# Reading a binder against a polyketide cyclase-like protein, one step at a time

Let's begin on the target's surface. The patch our binder covers is greasy and rich in tryptophan, built from helical stretches and neighbouring loops, with an arginine toward one side. The target is a polyketide cyclase / dehydrase and lipid transport protein from Actinomycetota, and the binder is a small helical protein of 92 residues. Nothing here has been tested at the bench: the structures and the effects on binding are all computed.

Target sequence: MAWYDLQTAFTLDAPSERVFAVLVEPYDFLAGWDRVSDVEQLVAGDVDGVGAVHRGTVRAALPYTLTWQMTTVRAEWPCLLEWEARGDLEGHGLWRMWDDGEQTAIRFRWQVRTTPAWMNLLAPIGRPVLRWSHDRAMSAGACALADYLGASVSDVSAW

Starting binder: GELEEFKFKSEKEKKEFNKPFKAIGKAMIEYLKKKGIDASFVEELLEKEDDPVKFLEKLIDKYPNEVKNDPIFRAAVYMQAFLIDVHFAFSR

Backbone model:
């Protein structure tokens, strides 16, 4: 079973309160992105967003489907949001936000394992595939988040 | 769909996509050789087919039994399909 520890950082010229609000309820932001991925809220969270469950599905050109659920397990308004993932991806996602009054620096750490056999049978080849795919999705997601907020994105990096 | 053209926005994007995509193709060649299956079709495909969608279609057409019955070969095909799907999902 392959484990990944992937980090993305970027900066938005928007207040952290607005960034947090989108990330805690991501459906509209993701739905406007590219309609090949579906996001559905299965369970509403409490007033802080804790306990919310969202399910994502990636549609494929072949008869496979990637489906996982994201549960908000920790929320500290407006600077920290933690997700737990179950399904085809299992692990944790941690959003941190630092707002200096002009811009918000954002870091996302994604610590997951892949569960489908086809993702793990060729692990040495599968690792660069997942790395590329994650970095591409996060770069596009940063731009989509900026667009949704009417903001600009800068300093996108991944490791 | 009506707009299924596979395109790259830059040479950098093309290089970054092709690195894992072609590495899977090379792994398929090595795997087929280990199984005693002629890999020359995949070798030629890696040299001559620049369109990842056409590459994958030709590969599936040539090795239908392996896609159906060989979980290792199928995993390689699925990894290439996944790269293509991610590209379509997040490149526009």
């Amino acid at each position: 079973m392959a484990w990944y520890d992937l980090q993305t950082a970027f900066t938005l010229d928007a207040p952290s309160e607005r960034v947090f609000a989108v990330l805690v309820e991501p459906y509209d932001f993701l739905a406007g992105w590219d309609r090949v991925s579906d996001v559905e809220q299965l369970v509403a969270g409490d007033v802080d967003g804790v306990g919310a469950v969202h399910r994502g599905t990636v549609r494929a050109a072949l008869p496979y489907t990637l489906t996982w659920q994201m549960t908000t397990v920790r929320a500290e308004w407006p600077c920290l949001l933690e997700w737990e993932a179950r399904g085809d991806l299992e692990g944790h996602g941690l959003w941190r936000m630092w707002d200096d009054g002009e811009q918000t620096a954002i870091r996302f750490r994604w610590q997951v394992r892949t569960t489908p056999a086809w993702m793990n049978l060729l692990a040495p080849i599968g690792r660069p595939v997942l790395r590329w795919s994650h970095d591409r999705a996060m770069s596009a997601g940063a731009c989509a988040l900026a667009d949704y907020l009417g903001a600009s994105v800068s300093d996108v990096s991944a490791w | 769909g009506e707009l299924e053209e596979f395109k790259f926005k830059s040479e950098k994007e093309k290089k970054e996509f092709n690195k894992p995509f072609k590495a899977i193709g090379k792994a398929m060649i090595e795997y087929l050789k280990k199984k005693g299956i002629d890999a020359s079709f995949v070798e030629e495909l890696l040299e001559k087919e620049d369109d990842p969608v056409k590459f994958l279609e030709k590969l599936i057409d040539k090795y239908p039994n392996e896609v159906k019955n060989d979980p290792i070969f199928r995993a390689a095909v699925y990894m290439q399909a996944f790269l293509i799907d991610v590209h379509f999902a997040f490149s526009r």

In the starting model, two binder helices do most of the work. On helix 5, M79 nestles among the target's W118, M119, L122 and G126, while F82 sits against Y64, L66, W118, V129 and S133. Farther along, F90 meets W33, R136, A137 and A140. On helix 1, F17 covers the target's W132, and E13 forms a salt bridge with R136.

Each step changes the best design so far and is compared with it. A mutation is kept only if the whole step is predicted to improve binding.

## A81P + A89V

Per the model, binding after A81P + A89V moves sharply downward relative to the best design so far, so neither mutation is kept. Both residues are on binder helix 5. A81 sits against the target's L62, while A89 has no steady partner. With the changes, the model can't settle on a placement, so there are no new contacts to read. Proline disrupts helices, which is a likely reason, though A89V isn't tested separately.

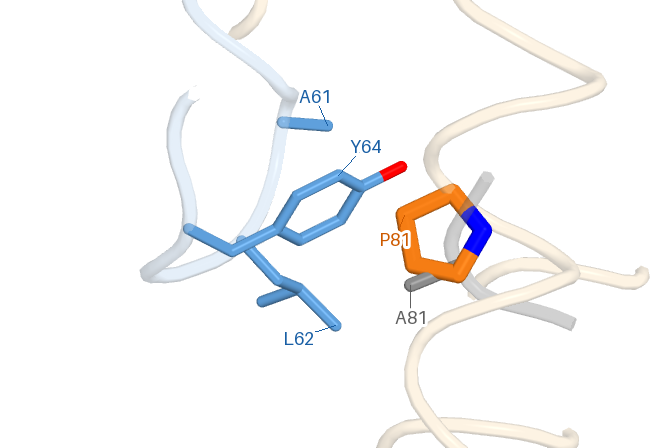
Close-up of A81P, with the old side chain in gray, the new one in orange, and the target's A61, L62 and Y64 in blue. Each close-up shows one of several predicted models, with close polar atoms joined by dashes; the text counts only contacts that most of the models share.

## E4D + M79L

Looking at E4D + M79L, the predicted binding verdict is neutral, and the best design so far stays. E4 is in a binder loop away from the target, and D4 is no closer. On helix 5, L79 keeps M79's contacts with the target's W118, L122 and G126, trading M119 for V129. Leucine and methionine are both greasy and similar in size, which probably explains the tie.

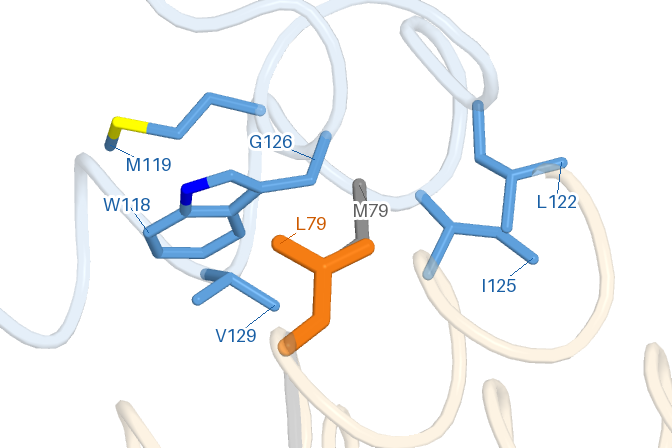
Close-up of M79L beside the target's W118, M119, L122, I125, G126 and V129.

## E16R + A81V

The predicted outcome of E16R + A81V is a destabilized complex with the target, so both are dropped. On helix 1, E16 only grazes the target's W132, and so does R16. On helix 5, V81 keeps A81's contact with L62 and adds Y64. The contacts don't explain the loss. One possibility is the reversed charge at position 16, in a region where the target already presents R136.

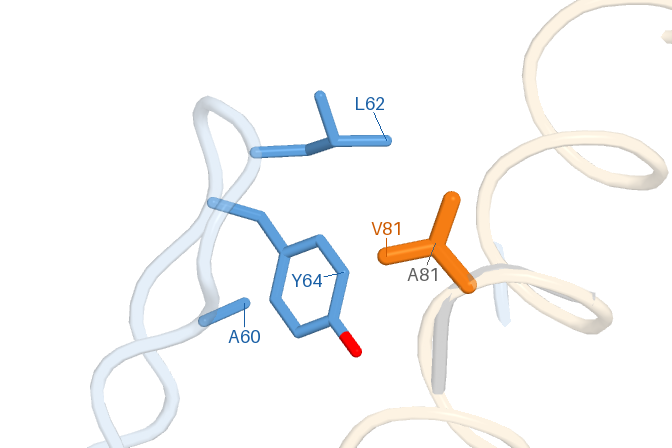
Close-up of A81V with the target's A60, L62 and Y64.

## M79F + L83F

What M79F + L83F does to binding, by prediction, is weaken it greatly; the best design so far is unchanged. Both residues are on helix 5. F79 keeps all of M79's target contacts and adds V129 and L130, while F83 still touches V129 and W132, as L83 did. Elsewhere, the binder's V86 loses R136. More contact doesn't mean better binding here; two bulkier rings may crowd a surface that is already filled.

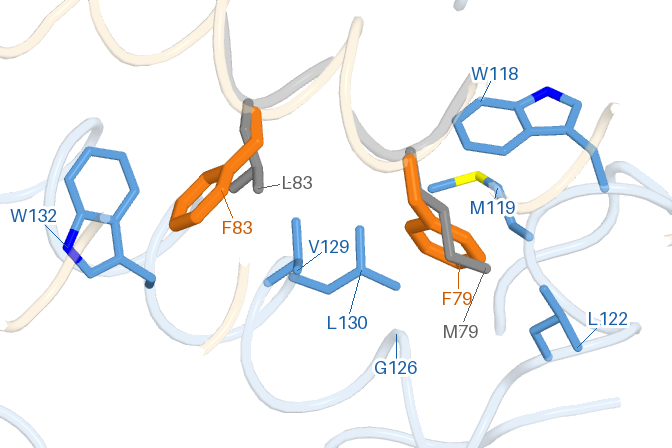
Close-up of M79F and L83F, with the target's W118, M119, L122, G126, V129, L130 and W132.

## S10T + I72Y

The S10T + I72Y variant is predicted to be a stronger binder than the best design so far, and both mutations are carried forward. Position 10, in a loop, has no steady target contact before or after. On helix 5, I72 only brushes the target's L121 and L122, whereas Y72 rests firmly against L122. The larger aromatic side chain probably covers that leucine better, though S10T came along too. The gain arrives even though F82 loses its backbone hydrogen bond to Y64.

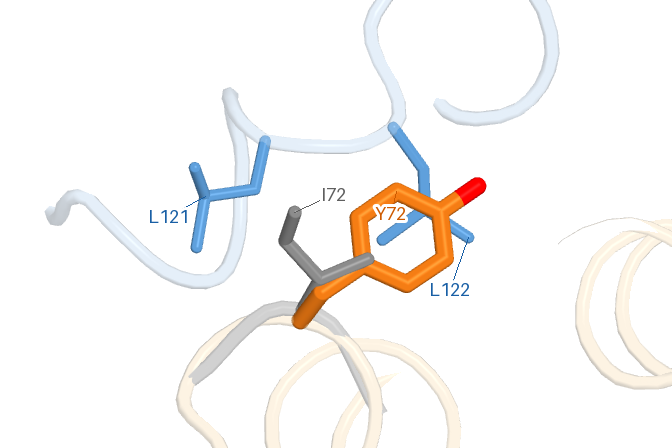
Close-up of I72Y with the target's L121 and L122.

## I60T + A76V + V77K

The binder bearing I60T + A76V + V77K is predicted to stick to the target worse than the best design so far, so all three are set aside. I60, on helix 3, loses its contact with the target's L62 on becoming threonine. On helix 5, K77 gives up V77's light touch on that same leucine, while V76 stays against L122 as A76 did. Replacing greasy side chains with polar or charged ones near L62 is a plausible cost.

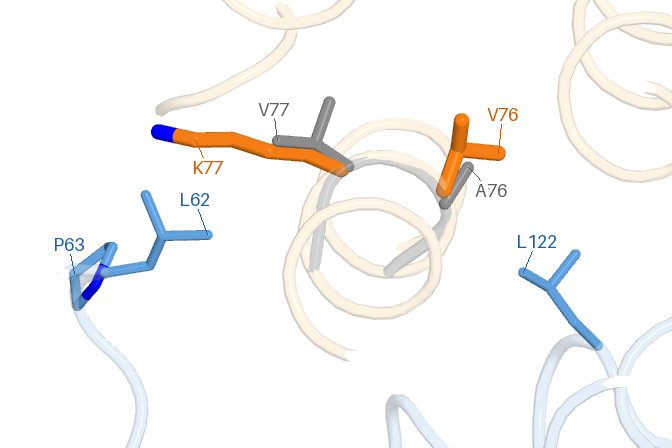
Close-up of A76V and V77K near the target's L62, P63 and L122.

## E2T + M79R + R92L

Per the model, binding after E2T + M79R + R92L moves far downward relative to the best design so far, which stands. E2 has no steady target contact, and R92 sits near the target's R35, a like charge. M79 is the buried one, among W118, M119, L122 and G126. The changed binder gets no reliable placement. Putting arginine's charge into that greasy setting is the likeliest problem, but the three mutations aren't separated.

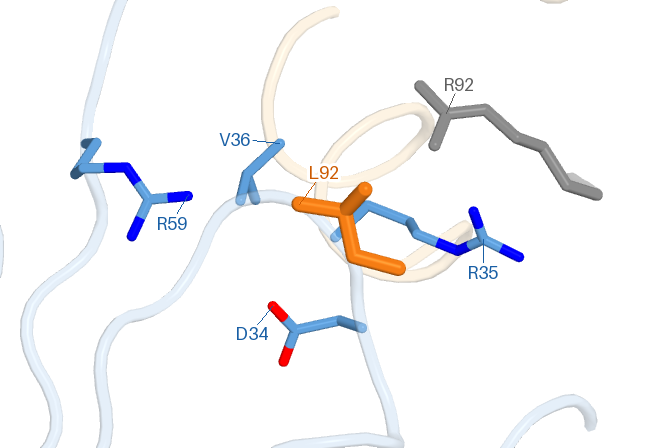
Close-up of R92L, the variant laid onto the earlier design's pose, with the target's D34, R35, V36 and R59.

## Y72F + F82R

Looking at Y72F + F82R, the predicted binding verdict is strongly unfavorable, and Y72 and F82 remain. Both are on helix 5: Y72 lies against the target's L122, and F82 against Y64, L66, W118, V129 and S133. The model finds no trustworthy pose for the variant. Y72F keeps the ring and removes only a hydroxyl, while F82R puts a charge into mostly greasy surroundings, so F82R is the likelier culprit.

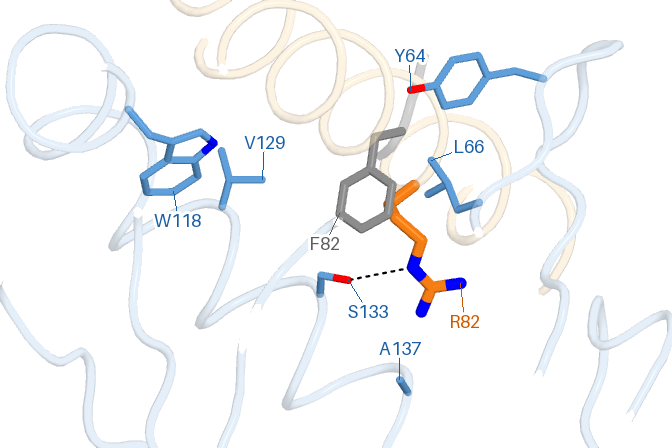
Close-up of F82R with the target's Y64, L66, W118, V129, S133 and A137.

## D85G + F90R

The predicted outcome of D85G + F90R is a badly destabilized complex with the target; neither is kept. On helix 5, D85 makes a hydrogen bond to the target's Y64. F90 covers W33, R136, A137 and A140, and its backbone hydrogen-bonds to R136. Again the model offers no dependable pose. R90 would bring a positive charge toward the target's positive R136, a probable penalty, but the loss of D85's side chain may matter too.

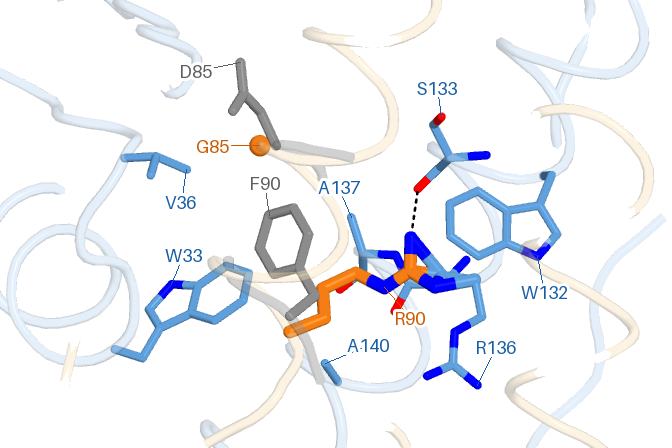
Close-up of F90R and D85G with the target's W33, V36, W132, S133, R136, A137 and A140.

## E16I + F17L + Y72L

What E16I + F17L + Y72L does to binding is, by prediction, weaken it greatly, so the best design so far is kept. On helix 1, I16 now sits against the target's W132, and L17 still does. On helix 5, L72 touches both L121 and L122. Contacts at the changed positions therefore look healthy. Elsewhere, Y78 loses P63 and F90 loses R136. Removing two aromatic rings, at 17 and 72, may be part of the cost.

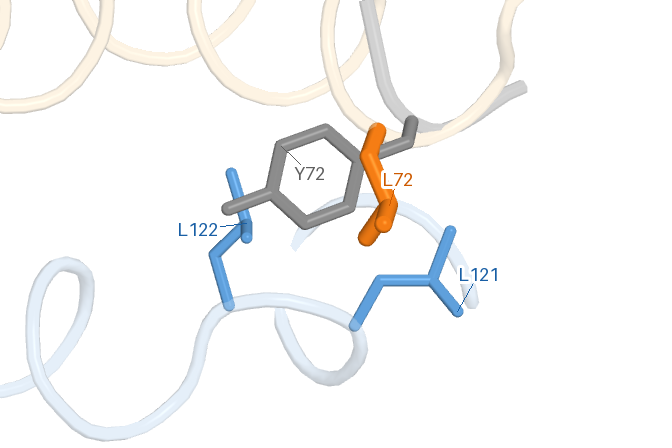
Close-up of Y72L with the target's L121 and L122.

## E16Q + A76E + F82W

The E16Q + A76E + F82W variant is predicted to be a far weaker binder than the best design so far, and nothing is carried forward. Q16 still skims the target's W132, and E76 still meets L122. W82 gains hydrogen bonds to Y64, through its backbone, and to S133, but loses F82's contacts with W118 and V129. Tryptophan may simply be too large for phenylalanine's place, though its two companions could contribute.

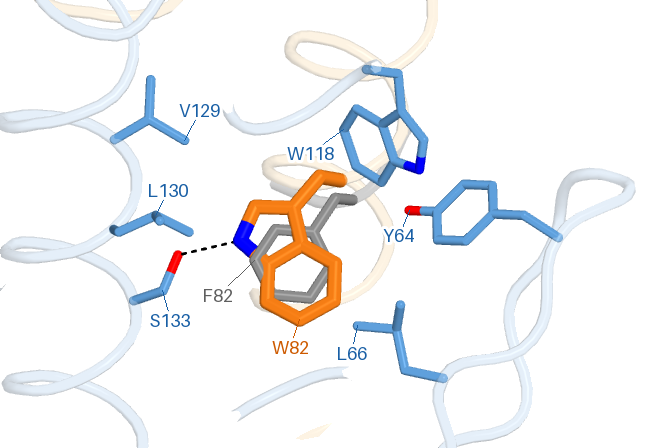
Close-up of F82W with the target's Y64, L66, W118, V129, L130 and S133.

## I24V + M28V + A89K

The binder bearing I24V + M28V + A89K is predicted to stick to the target better than the best design so far, and all three mutations are kept. On helix 1, V24 retains I24's contact with the target's I125 but gives up V129; position 28 touches nothing steadily either way. On helix 5, K89 leaves V36 and lightly meets R35, S37 and R59. These local changes don't explain the gain, especially with a lysine near two arginines.

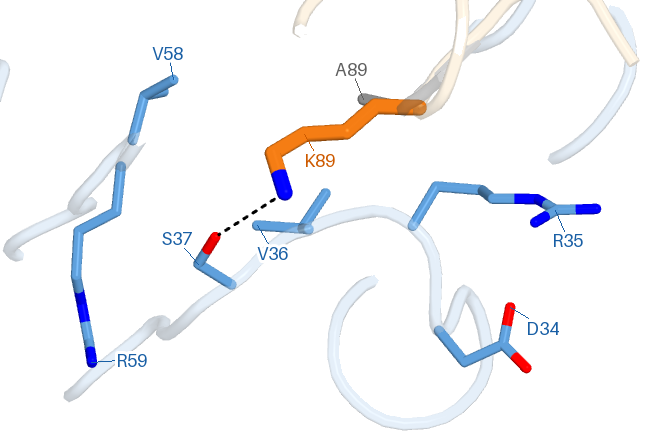
Close-up of A89K with the target's D34, R35, V36, S37, V58 and R59.

## Y72I + A76V + K89L

Per the model, binding after Y72I + A76V + K89L moves downward relative to the best design so far, so Y72, A76 and K89 stay. All three are on helix 5. I72 still sits against the target's L122, V76 still grazes it, and L89 lightly touches R35 and V58. Farther off, Y78 loses L62 and M79 loses L122. Losing tyrosine's ring at 72 is a reasonable suspect, but not an isolated one.

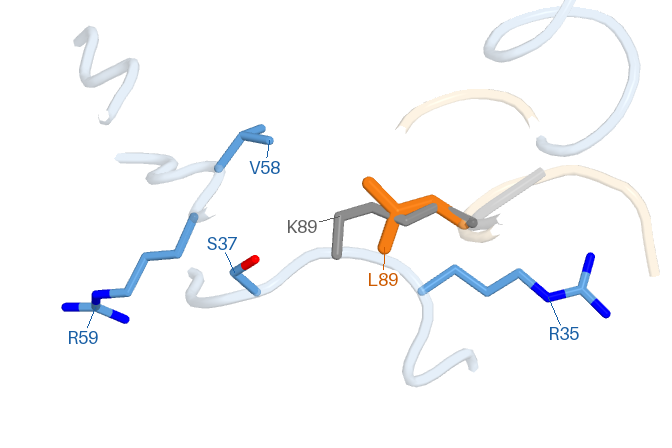
Close-up of K89L with the target's R35, S37, V58 and R59.

## E2N + E4D

Looking at E2N + E4D, the predicted binding verdict is neutral, and the best design so far stays. Both positions lie in a binder loop with no steady target contact, before or after. That distance probably explains the lack of effect, even though E2N removes a negative charge.

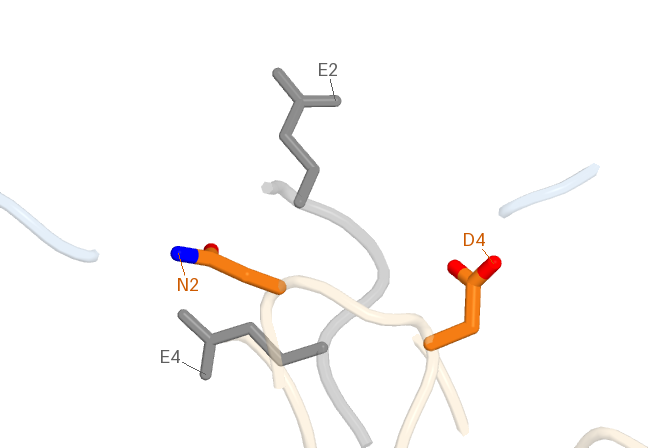
Close-up of E2N and E4D, the old binder laid onto the new pose, with no target residue near enough to be drawn.

## K15R + K26R

The predicted outcome of K15R + K26R is a complex about as stable as before, so the best design so far is retained. Both residues are on helix 1, without steady target contact in either form. The positive charges are preserved, which likely explains the tie. Nearby, the salt bridge to the target's R136 passes from the binder's E13 to E16.

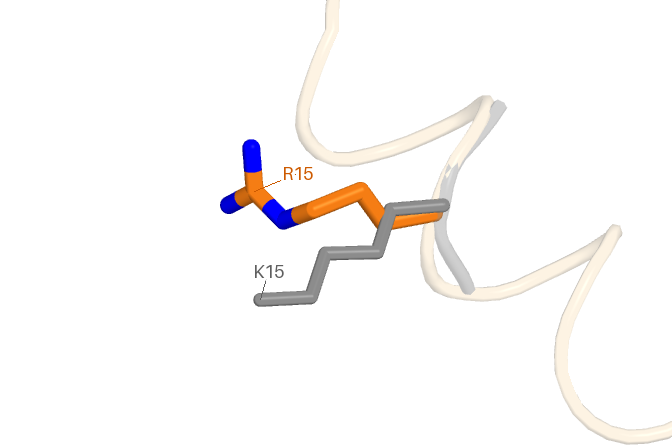
Close-up of K15R, with no target residue near enough to be drawn.

## A76H + Y78W

What A76H + Y78W does to binding, by prediction, is weaken it, and both are dropped. On helix 5, H76 gains a firmer contact with the target's L122, while W78 keeps L62, Y64 and W118 but loses P63. Around them, E13 loses its salt bridge with R136, and F82 loses Y64. Two larger side chains may be nudging their neighbours out of place.

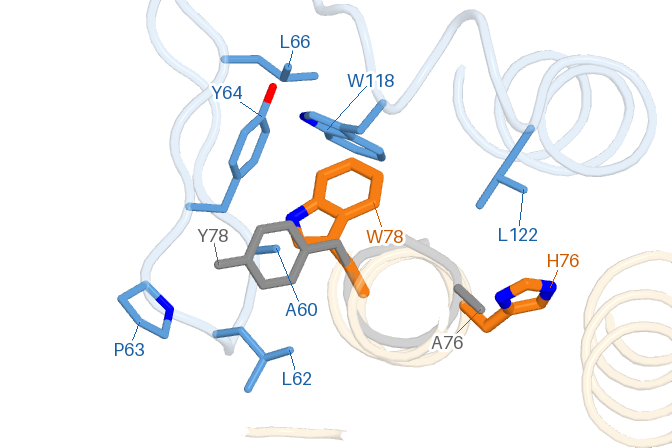
Close-up of Y78W and A76H with the target's A60, L62, P63, Y64, L66, W118 and L122.

## A75M + M79V + S91Y

The A75M + M79V + S91Y variant is predicted to be a far weaker binder than the best design so far, which stays. The whole pose shifts. On helix 5, M75 gives up the target's L121 for Y64 and L122, while V79 keeps only V129 of M79's five contacts. In the loop beyond, Y91 replaces S91's hydrogen bond to R136 with a packing contact. Valine is shorter than methionine, which may explain the lost reach at 79.

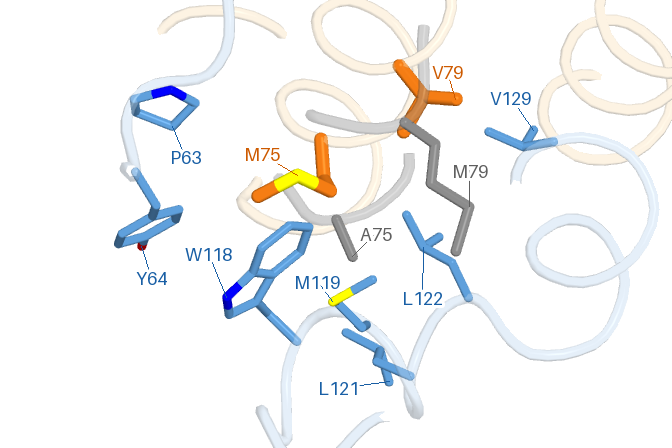
Close-up of M79V and A75M with the target's P63, Y64, W118, M119, L121, L122 and V129.

## M79P + A81L

The binder bearing M79P + A81L is predicted to stick to the target far worse than the best design so far, so M79 and A81 remain. M79 spans the target's W118, M119, L122, G126 and V129, and A81 touches L62. The variant has no reliable placement to compare. A proline within helix 5 is again the likely disruption, with A81L's share unknown.

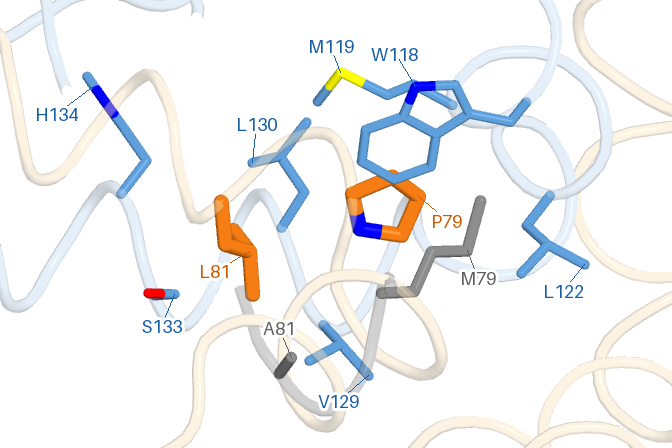
Close-up of M79P and A81L with the target's W118, M119, L122, V129, L130, S133 and H134.

## The design we end with

The overall best is the binder from the I24V + M28V + A89K step, which also carries S10T + I72Y. It is predicted to bind far better than the starting design, with a confidently modelled interface.

Final binder: GELEEFKFKTEKEKKEFNKPFKAVGKAVIEYLKKKGIDASFVEELLEKEDDPVKFLEKLIDKYPNEVKNDPYFRAAVYMQAFLIDVHFKFSR

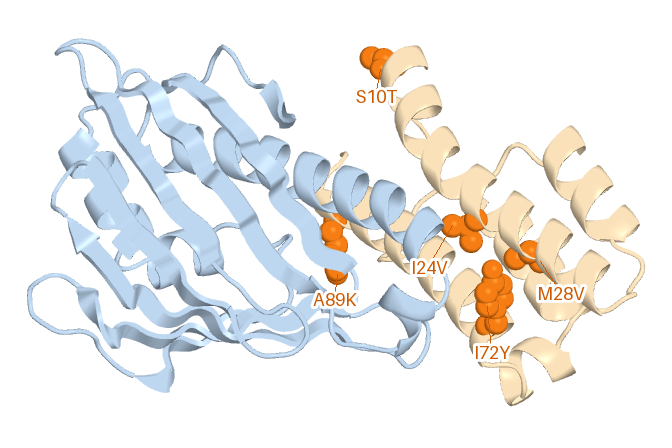
The whole final complex, with the target in pale blue, the binder in pale orange, and the side chains that differ from the start as orange spheres.

## What this target wants from a binder

The predictions favor a helix like helix 5, with greasy side chains set against the target's W118, L122 and V129. Position 79 wants an unbranched or leucine-like side chain: methionine and leucine come out even, while every step with phenylalanine, valine, arginine or proline there loses. Phenylalanine at 82 looks well matched to its surroundings, since the steps with arginine and tryptophan both fail badly.

At 72, tyrosine over L122 is favored; steps replacing it with phenylalanine, leucine or isoleucine all lose, always in company. Small alanines at 75, 76 and 81 also seem worth keeping, with the same caution. Near L62, greasy contacts appear useful.

At the target's R136, the models favor an acid from helix 1, at E13 or E16, alongside F90 and S91. F17 and P20 add cover over W132.

What to avoid, as far as these predictions go, is proline within helix 5, charge in the greasy centre, and extra bulk where the fit is already close. More contacts alone are no guarantee. Away from the surface, mild changes such as E4D or K15R cost little, and some gains, like that of the I24V step, remain unexplained.